# Nanobody recognition of a Nonlabens thioredoxin

The target was a thiol-disulfide isomerase/thioredoxin from Nonlabens.

Target sequence: MNKLLTLFVLLIICTACDNRPIATVTAIGQDGLRETVLPGDKVKVINFWATWCAPCVEELPYFESIGSSYLEDVDMIFISLDEKKNIQTAVEPFLKKKEIKSTVLLLDDPYAAEWIPIVDQHWDGAIPVTLIVSKNKKQFYNKALSKADLEKAIKEFL

Starting nanobody (VHH), numbered sequentially along the chain: QVQLVESGGGLVQAGGSLRLSCAASGSIFYVGTMGWYRQAPGKQREVVATSTIGGVTNYADSVKGRFTISRDNDKNTVDLQMNNLKPEDTADYYCRATVFRRGAPKEEYWGQGTQVTVSS

Predicted structure:
Amino acid sequence: MNKLLTLFVLLIICTACDNRPIATVTAIGQDGLRETVLPGDKVKVINFWATWCAPCVEELPYFESIGSSYLEDVDMIFISLDEKKNIQTAVEPFLKKKEIKSTVLLLDDPYAAEWIPIVDQHWDGAIPVTLIVSKNKKQFYNKALSKADLEKAIKEFL
Amino acid sequence: QVQLVESGGGLVQAGGSLRLSCAASGSIFYVGTMGWYRQAPGKQREVVATSTIGGVTNYADSVKGRFTISRDNDKNTVDLQMNNLKPEDTADYYCRATVFRRGAPKEEYWGQGTQVTVSS
Repeated sequence: MNKLLTLFVLLIICTACDNRPIATVTAIGQDGLRETVLPGDKVKVINFWATWCAPCVEELPYFESIGSSYLEDVDMIFISLDEKKNIQTAVEPFLKKKEIKSTVLLLDDPYAAEWIPIVDQHWDGAIPVTLIVSKNKKQFYNKALSKADLEKAIKEFL
Repeated sequence: QVQLVESGGGLVQAGGSLRLSCAASGSIFYVGTMGWYRQAPGKQREVVATSTIGGVTNYADSVKGRFTISRDNDKNTVDLQMNNLKPEDTADYYCRATVFRRGAPKEEYWGQGTQVTVSS
């Protein structure tokens, strides 16, 4: 009786769930970054973060939540600045703990003077930052974003 | 350990030129914004010029057209070319840089300063 009702409630909840698998990390260099920041079919939300960055870690769950809410209109893309050697020991465990299902890349390129300006010439290299890109416009946010500010920013691109 | 070392200060006559240089060294993954600040006796430290890693520059109004900031991202150096110097440019000049080490939050560093004296 209680187990059957619990199973029925879980099935109802699950019909509204995001069924994508937990993200795995793909390492990229400058060329991968150049391709990533190009406009696509959906609005891209590109967030730069690292596991050692407290404000990055604090905002990531609601970036993921909003990405899940806008799956048809938004490509949520997380780019880690963690060291490549820490993918298995720090980055992927964090993604599993937070149930991150959006695309996760890791920028493995030692020449920051070359890849930082690809994102924005005004960027000083600090994280978190967010780049929002569509076919018609691009906006760089050189700051952490609240959930409300992120959703407002995305709606201006839709 | 990270250090910023300035050089190039000195005494110069009004209308003259000086070039300041600053080098960041130590355990650095990359350097973000670098800049020059100055402090005259009895005054607060003020920004003179800044440069992002991408080459975007900003200048205080009092130095626009006379001073030029440039950086070398391979050497982690920033220079300030000071032309048409005036007595009011007399100050201690400080290098500032935002430094990123692997696995750590950003850190701000200051150099020890270099004195510029402009005589009338």

All structures, and all gains and losses in binding, were computed rather than measured.

## 1. Positions 32 and 103

The binder was changed from G to A at positions 32 (CDR1) and 103 (CDR3), where the glycines had grazed target D124 and W52, respectively. Against the starting design, which served as the first reference, the predicted classification was affinity-reducing. No reliable binding pose emerged, so contacts could not explain the loss.

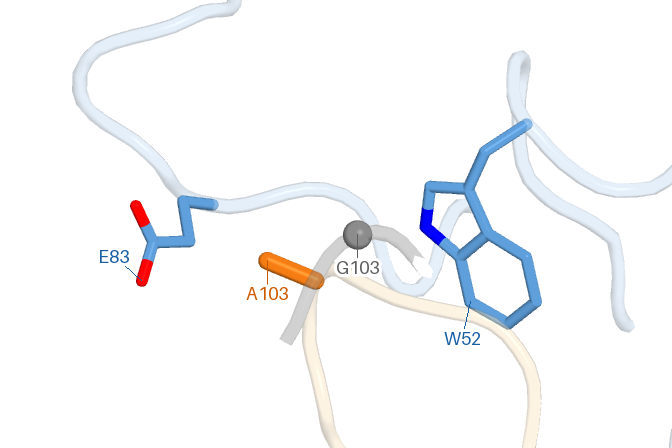
G to A at position 103 near target W52 and E83, with the old side chain gray, the new one orange and target residues blue. Each close-up shows one of several predicted models, with close polar atoms joined by dashes; the text follows the consensus of the predictions, so the two can differ.

## 2. Positions 33 and 103

The mutations were T to N at position 33 (CDR1) and G to Q at position 103, whose old residues had brushed target D124 and W52, respectively. Compared with the reference, this binder showed a large predicted gain in affinity and replaced it.

N33 still only brushed target D124. Q103, however, packed against target W52 and E83, hydrogen-bonding to W52 and the E83 backbone, while binder K106 gained a salt bridge to target D124. Glutamine's reach and terminal amide probably suited this site, although neither mutation was tested alone.

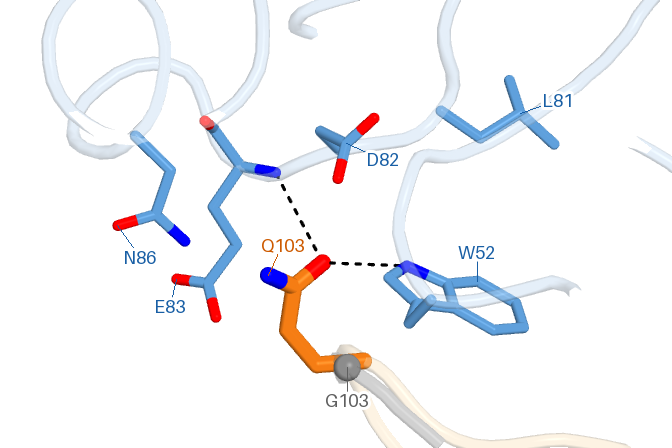
G to Q at position 103, near target W52, D82 and E83.

## 3. Positions 29 and 100

This variant carried F to I at position 29 (CDR1) and F to W at position 100 (CDR3). F29 had rested on target P110, and F100 on target D124, G125 and A126. The bottom line was much poorer predicted binding. Without a dependable pose, the cause remained unclear.

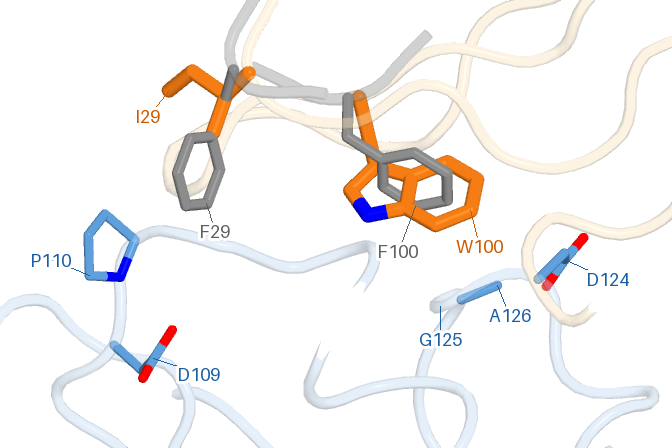
F to I at position 29 and F to W at position 100, with target P110 and D124 to A126.

## 4. Positions 29 and 100

The same phenylalanines, lying against target P110 and D124 to A126, were changed from F to Y at position 29 and F to L at position 100. The prediction classed this mutant as affinity-reducing.

Y29 only skimmed target D109 and W115, and L100 kept just a light touch on its segment. Binder Y30 gained packing on target G125, but Q103 lost its hydrogen bond to the target backbone and P105 left target W52. Both replacements apparently fitted more loosely than phenylalanine.

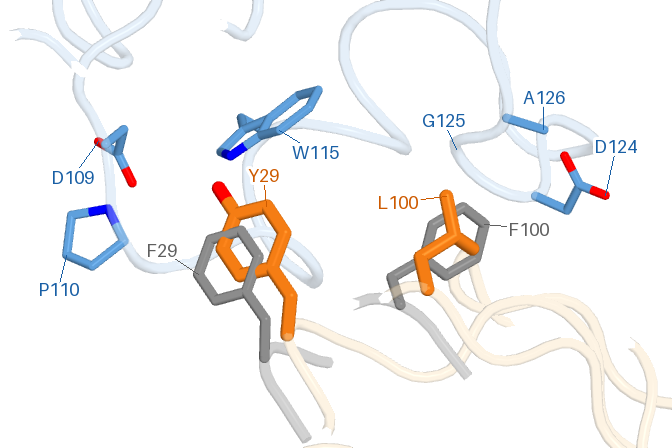
F to Y at position 29 and F to L at position 100, with target P110, W115 and D124 to A126.

## 5. Positions 52 and 56

CDR2 received T to V at position 52 and V to A at position 56. Both old residues had packed against target H122; T52 had also hydrogen-bonded to the backbone of target Q121, a residue that V56 touched. Relative to the reference, the variant gained predicted affinity and became the new reference.

V52 packed against target H122, W123 and D124, and binder I53 reached D124. Backbone-to-backbone hydrogen bonds joined binder G54 to target W123, and binder G55 and A56 to target Q121. A nonpolar residue at 52 together with a smaller one at 56 probably let the two main chains approach and pair.

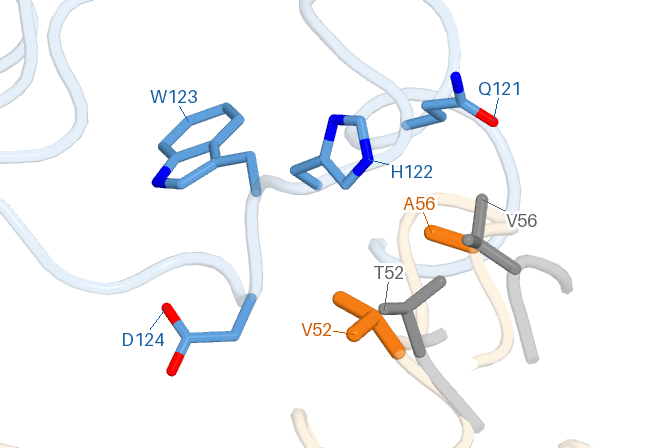
T to V at position 52 and V to A at position 56, along target Q121 to D124.

## 6. Positions 54 and 104

Next came G to D at position 54 (CDR2) and A to L at position 104 (CDR3). G54 had shared a backbone hydrogen bond with target W123, and A104 had grazed target W52. Overall, modelled binding was much poorer. No trustworthy pose was found, though a charged side chain may have been hard to accommodate between closely paired backbones.

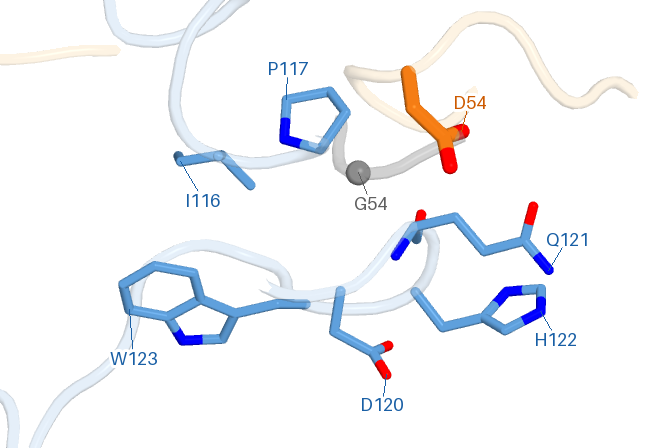
G to D at position 54, near target D120 to W123.

## 7. Positions 55 and 102

G to N at position 55 (CDR2) accompanied R to L at position 102 (CDR3). G55 had bonded to the target Q121 backbone, and R102 had lightly touched target E83 and P110. The computed classification was strongly affinity-reducing.

N55 kept the bond and added packing on target P117, L102 brushed only target E83, and binder K106 lost its packing on target A126. These modest changes did not explain so large a loss.

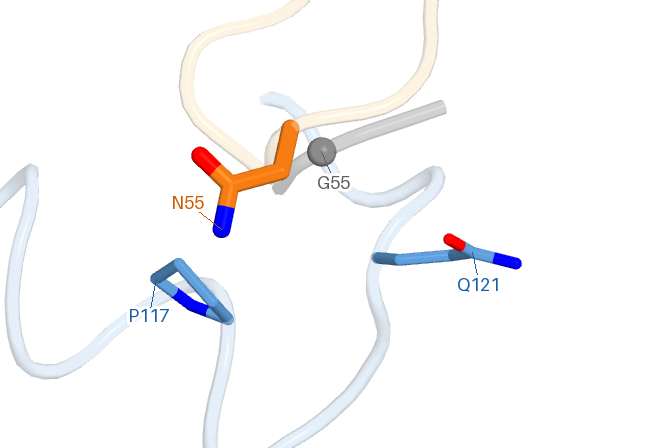
G to N at position 55, with target P117 and Q121.

## 8. Positions 54 and 104

The mutations were G to V at position 54, whose backbone had bonded to target W123, and A to W at position 104, at the edge of target W52. Compared with the reference, the binder showed a large loss of predicted affinity. It had no reliable pose; crowding by either the branched valine or the bulky tryptophan was plausible.

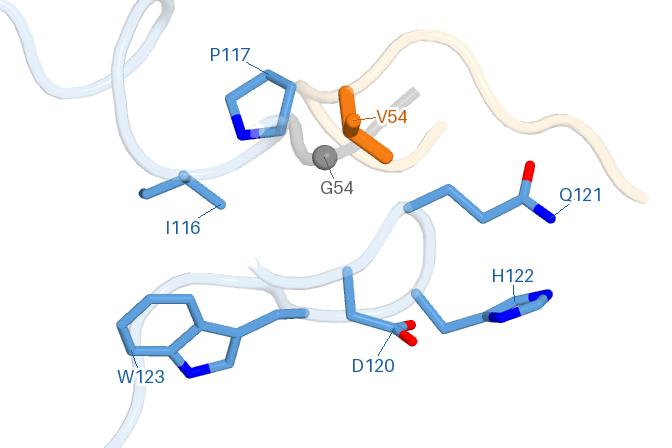
G to V at position 54, laid onto the earlier design's pose near target D120 to W123.

## 9. Positions 53 and 105

This variant combined I to Y at position 53 (CDR2) with P to I at position 105 (CDR3). I53 had nestled against target A112, A113, I116 and D124, and P105 against target W52. The upshot was far poorer predicted binding. The pose was uncertain, but tyrosine may have overfilled a largely nonpolar patch, or losing proline may have loosened CDR3.

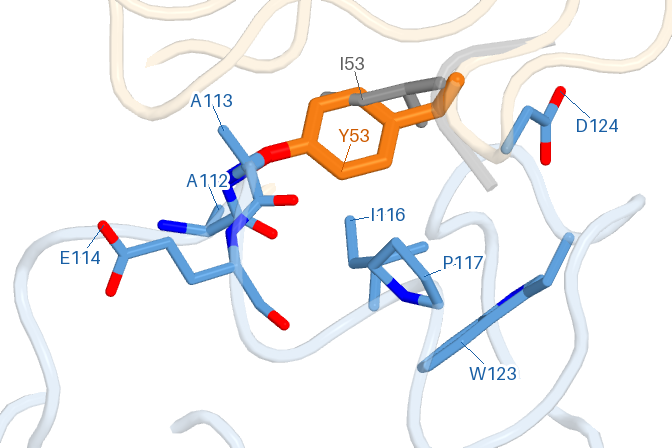
I to Y at position 53, near target A112, A113, I116 and D124.

## 10. Positions 100 and 104

F to W at position 100 was paired with A to F at position 104. F100 had covered target D124 to A126, and A104 had skimmed target W52. The mutant was predicted to be strongly affinity-reducing.

W100 packed on target G125 and A126 but not D124, and F104 found no stable contact. Binder Y30 gained packing on target G125, while F29 left target P110 and Q103 left target E83. The added bulk may have displaced neighboring contacts.

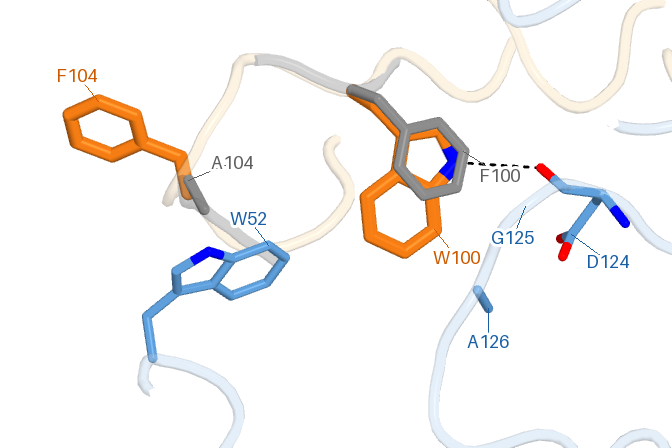
F to W at position 100 and A to F at position 104, with target W52 and D124 to A126.

## 11. Positions 54 and 103

Here the mutations were G to T at position 54 and Q to H at position 103. G54 had hydrogen-bonded to target W123, and Q103 to target W52 and E83. Against the reference, computed affinity fell sharply. As with aspartate and valine at 54, no credible pose emerged, suggesting a need for glycine, although each variant carried a second mutation.

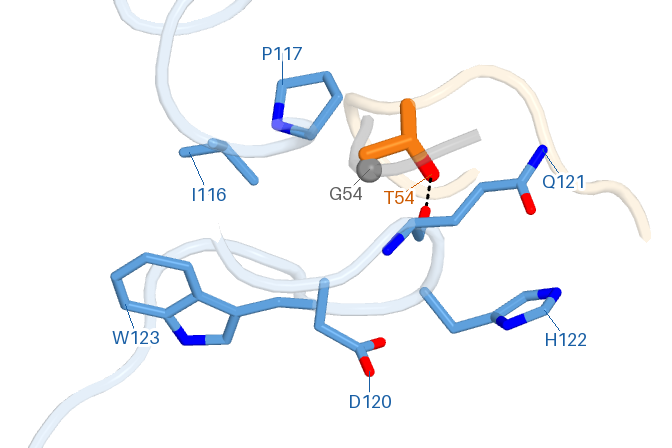
G to T at position 54, near target D120 to W123.

## 12. Positions 103 and 106

CDR3 received Q to V at position 103 and K to R at position 106. Q103 had engaged target W52 and E83, while K106 had formed a salt bridge with target D124 and leaned on A126. The net result was poorer predicted binding.

R106 preserved the salt bridge, but V103 merely grazed target W52. Binder F29 and P105 lost their packing, though Y30 gained some on target G125. Valine's short side chain, unable to hydrogen-bond, probably contributed.

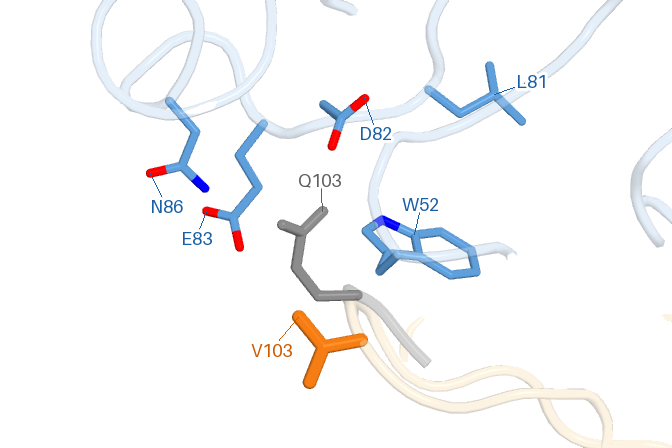
Q to V at position 103, near target W52 and E83.

## 13. Positions 52 and 56

V to N at position 52 and A to N at position 56 replaced residues that had together lined target Q121 to D124. The modelled classification was strongly affinity-reducing. No pose could be trusted, but polar amides may have been ill suited to this close packing.

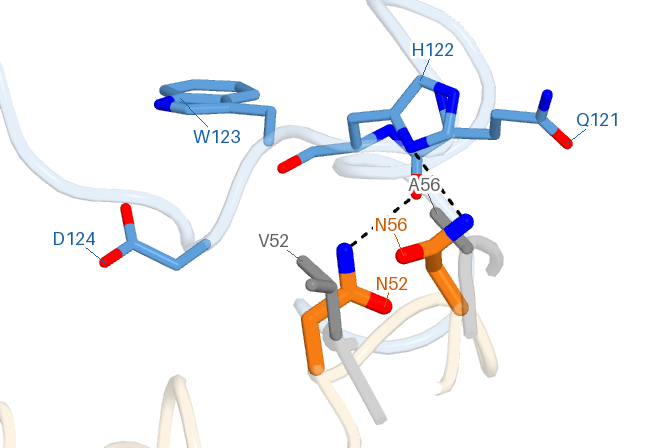
V to N at position 52 and A to N at position 56, along target Q121 to D124.

## 14. Positions 29 and 32

CDR1 received F to Q at position 29 and G to S at position 32. F29 had rested on target P110, and G32 had brushed target D124. In comparison with the reference, the binder showed a large predicted loss of affinity. Removing the aromatic ring may have mattered, but no reliable pose supported an explanation.

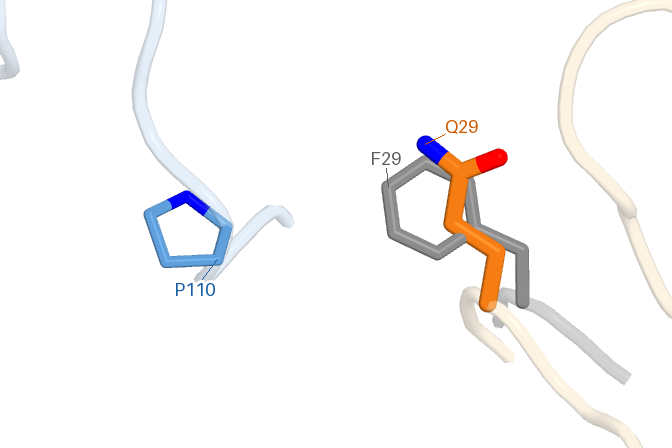
F to Q at position 29, with target P110.

## 15. Positions 52 and 100

This variant carried V to I at position 52 and F to T at position 100. V52 had packed along target H122 to D124, and F100 along target D124 to A126. The bottom line was much weaker expected binding.

I52 retained only target H122, and T100 made no lasting contact. Binder F29 and A56 lost packing and Q103 lost its bond to target E83, although Y30 gained packing on target G125. Isoleucine was perhaps too large for its site, and threonine too small to replace a ring.

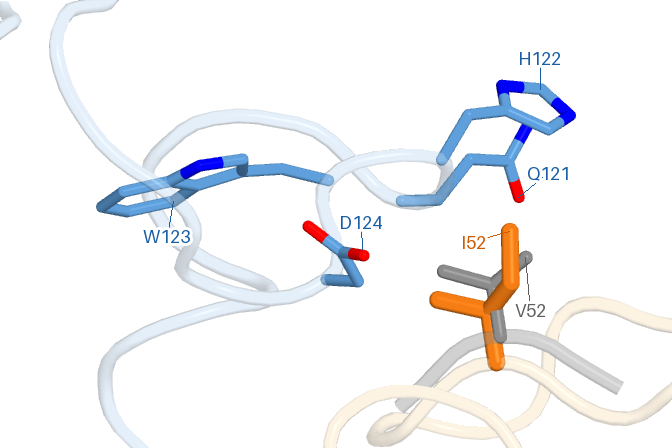
V to I at position 52, along target Q121 to D124.

## 16. Positions 100 and 103

F to W at position 100 came with Q to G at position 103. F100 had lain on target D124 to A126, and Q103 had held target W52 and E83. The prediction classed the pair as strongly affinity-reducing.

W100 traded target D124 for W52, which G103 scarcely reached. Binder Y30 gained packing on target G125, but P105 and K106 lost theirs. The larger ring apparently could not make up for the missing glutamine.

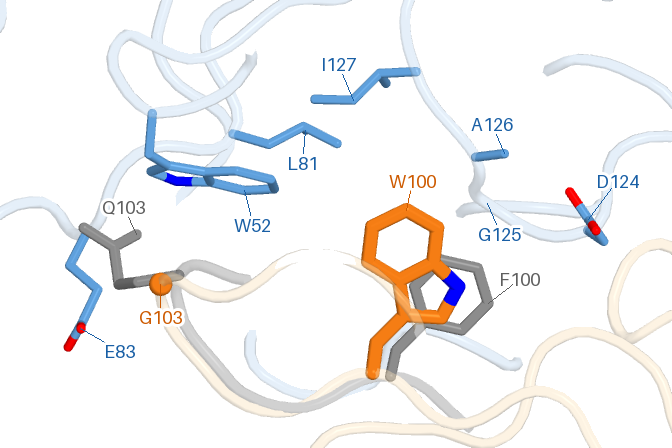
F to W at position 100 and Q to G at position 103, with target W52, E83 and D124 to A126.

## 17. Positions 104 and 105

The mutations were A to N at position 104 and P to I at position 105. A104 had grazed target W52, and P105 had packed against it. Relative to the reference, the variant lost predicted affinity.

N104 still grazed target W52, whereas I105 had no steady partner. Binder Q103 disengaged from target E83, and F29 from target P110. Proline's rigidity may have helped hold CDR3 in shape.

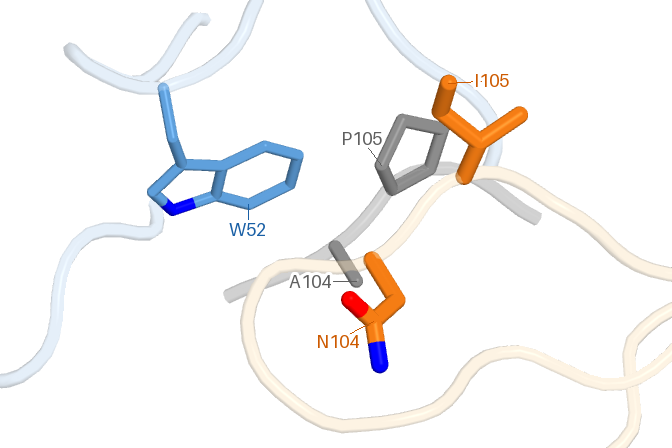
A to N at position 104 and P to I at position 105, with target W52.

## 18. Positions 32 and 33

CDR1 received G to I at position 32 and N to T at position 33, restoring the original threonine. Both old residues had only brushed target D124. The upshot was improved predicted binding, and the variant became the reference.

The pose shifted. I32 packed against target A112, A113, I116 and D124, while T33 remained marginal. Binder F29 moved from target P110 to Y111 and formed a backbone hydrogen bond with A113. Binder I53 reached target P117, and Y30 left target A112 and I116. Isoleucine probably covered this nonpolar helical patch more effectively, although its effect was not isolated.

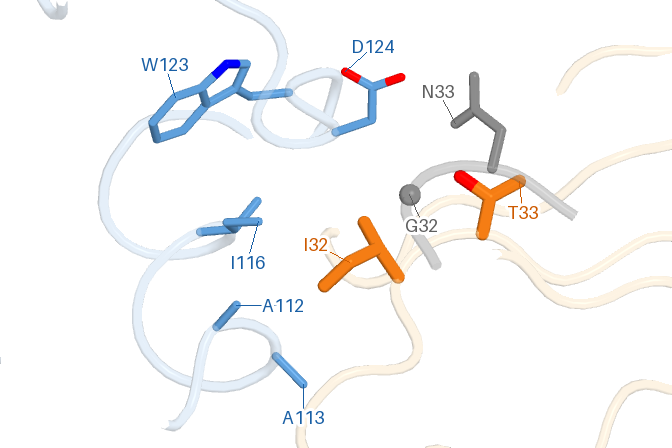
G to I at position 32 and N to T at position 33, with target A112, A113, I116 and D124.

## What the predictions favored

The last variant was the best overall, with far stronger predicted binding than the start and a confidently modelled interface. It retained G to I at position 32, T to V at position 52, V to A at position 56 and G to Q at position 103.

Final sequence: QVQLVESGGGLVQAGGSLRLSCAASGSIFYVITMGWYRQAPGKQREVVATSVIGGATNYADSVKGRFTISRDNDKNTVDLQMNNLKPEDTADYYCRATVFRRQAPKEEYWGQGTQVTVSS

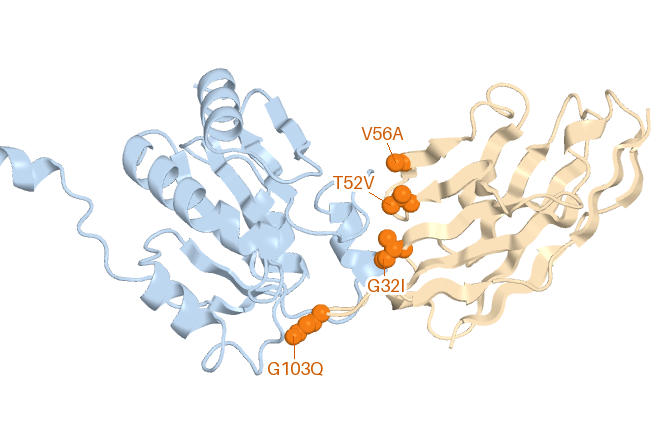
The final complex, with the target pale blue, the binder pale orange and side chains that differ from the start as orange spheres.

On the target helix spanning A112 to P117, the predictions favored hydrophobic cover from binder I32, I53 and F100, with F29 on the adjacent target Y111. Along target Q121 to D124, they favored a compact CDR2 that allowed backbone pairing: V52, glycines at 54 and 55, and A56.

In CDR3, they favored long polar side chains. In the final pose, binder R102 hydrogen-bonded to the backbones of target L81, L107 and D109, and K106 formed a salt bridge with target D124. Binder Q103 packed on target W52, though without its earlier hydrogen bonds.

Because mutations came in pairs, individual penalties remained uncertain. With that caveat, the predictions argued against adding side chains at binder positions 54 and 55, enlarging 52, 53, 56 or 104, and replacing F29, F100, R102, Q103 or P105.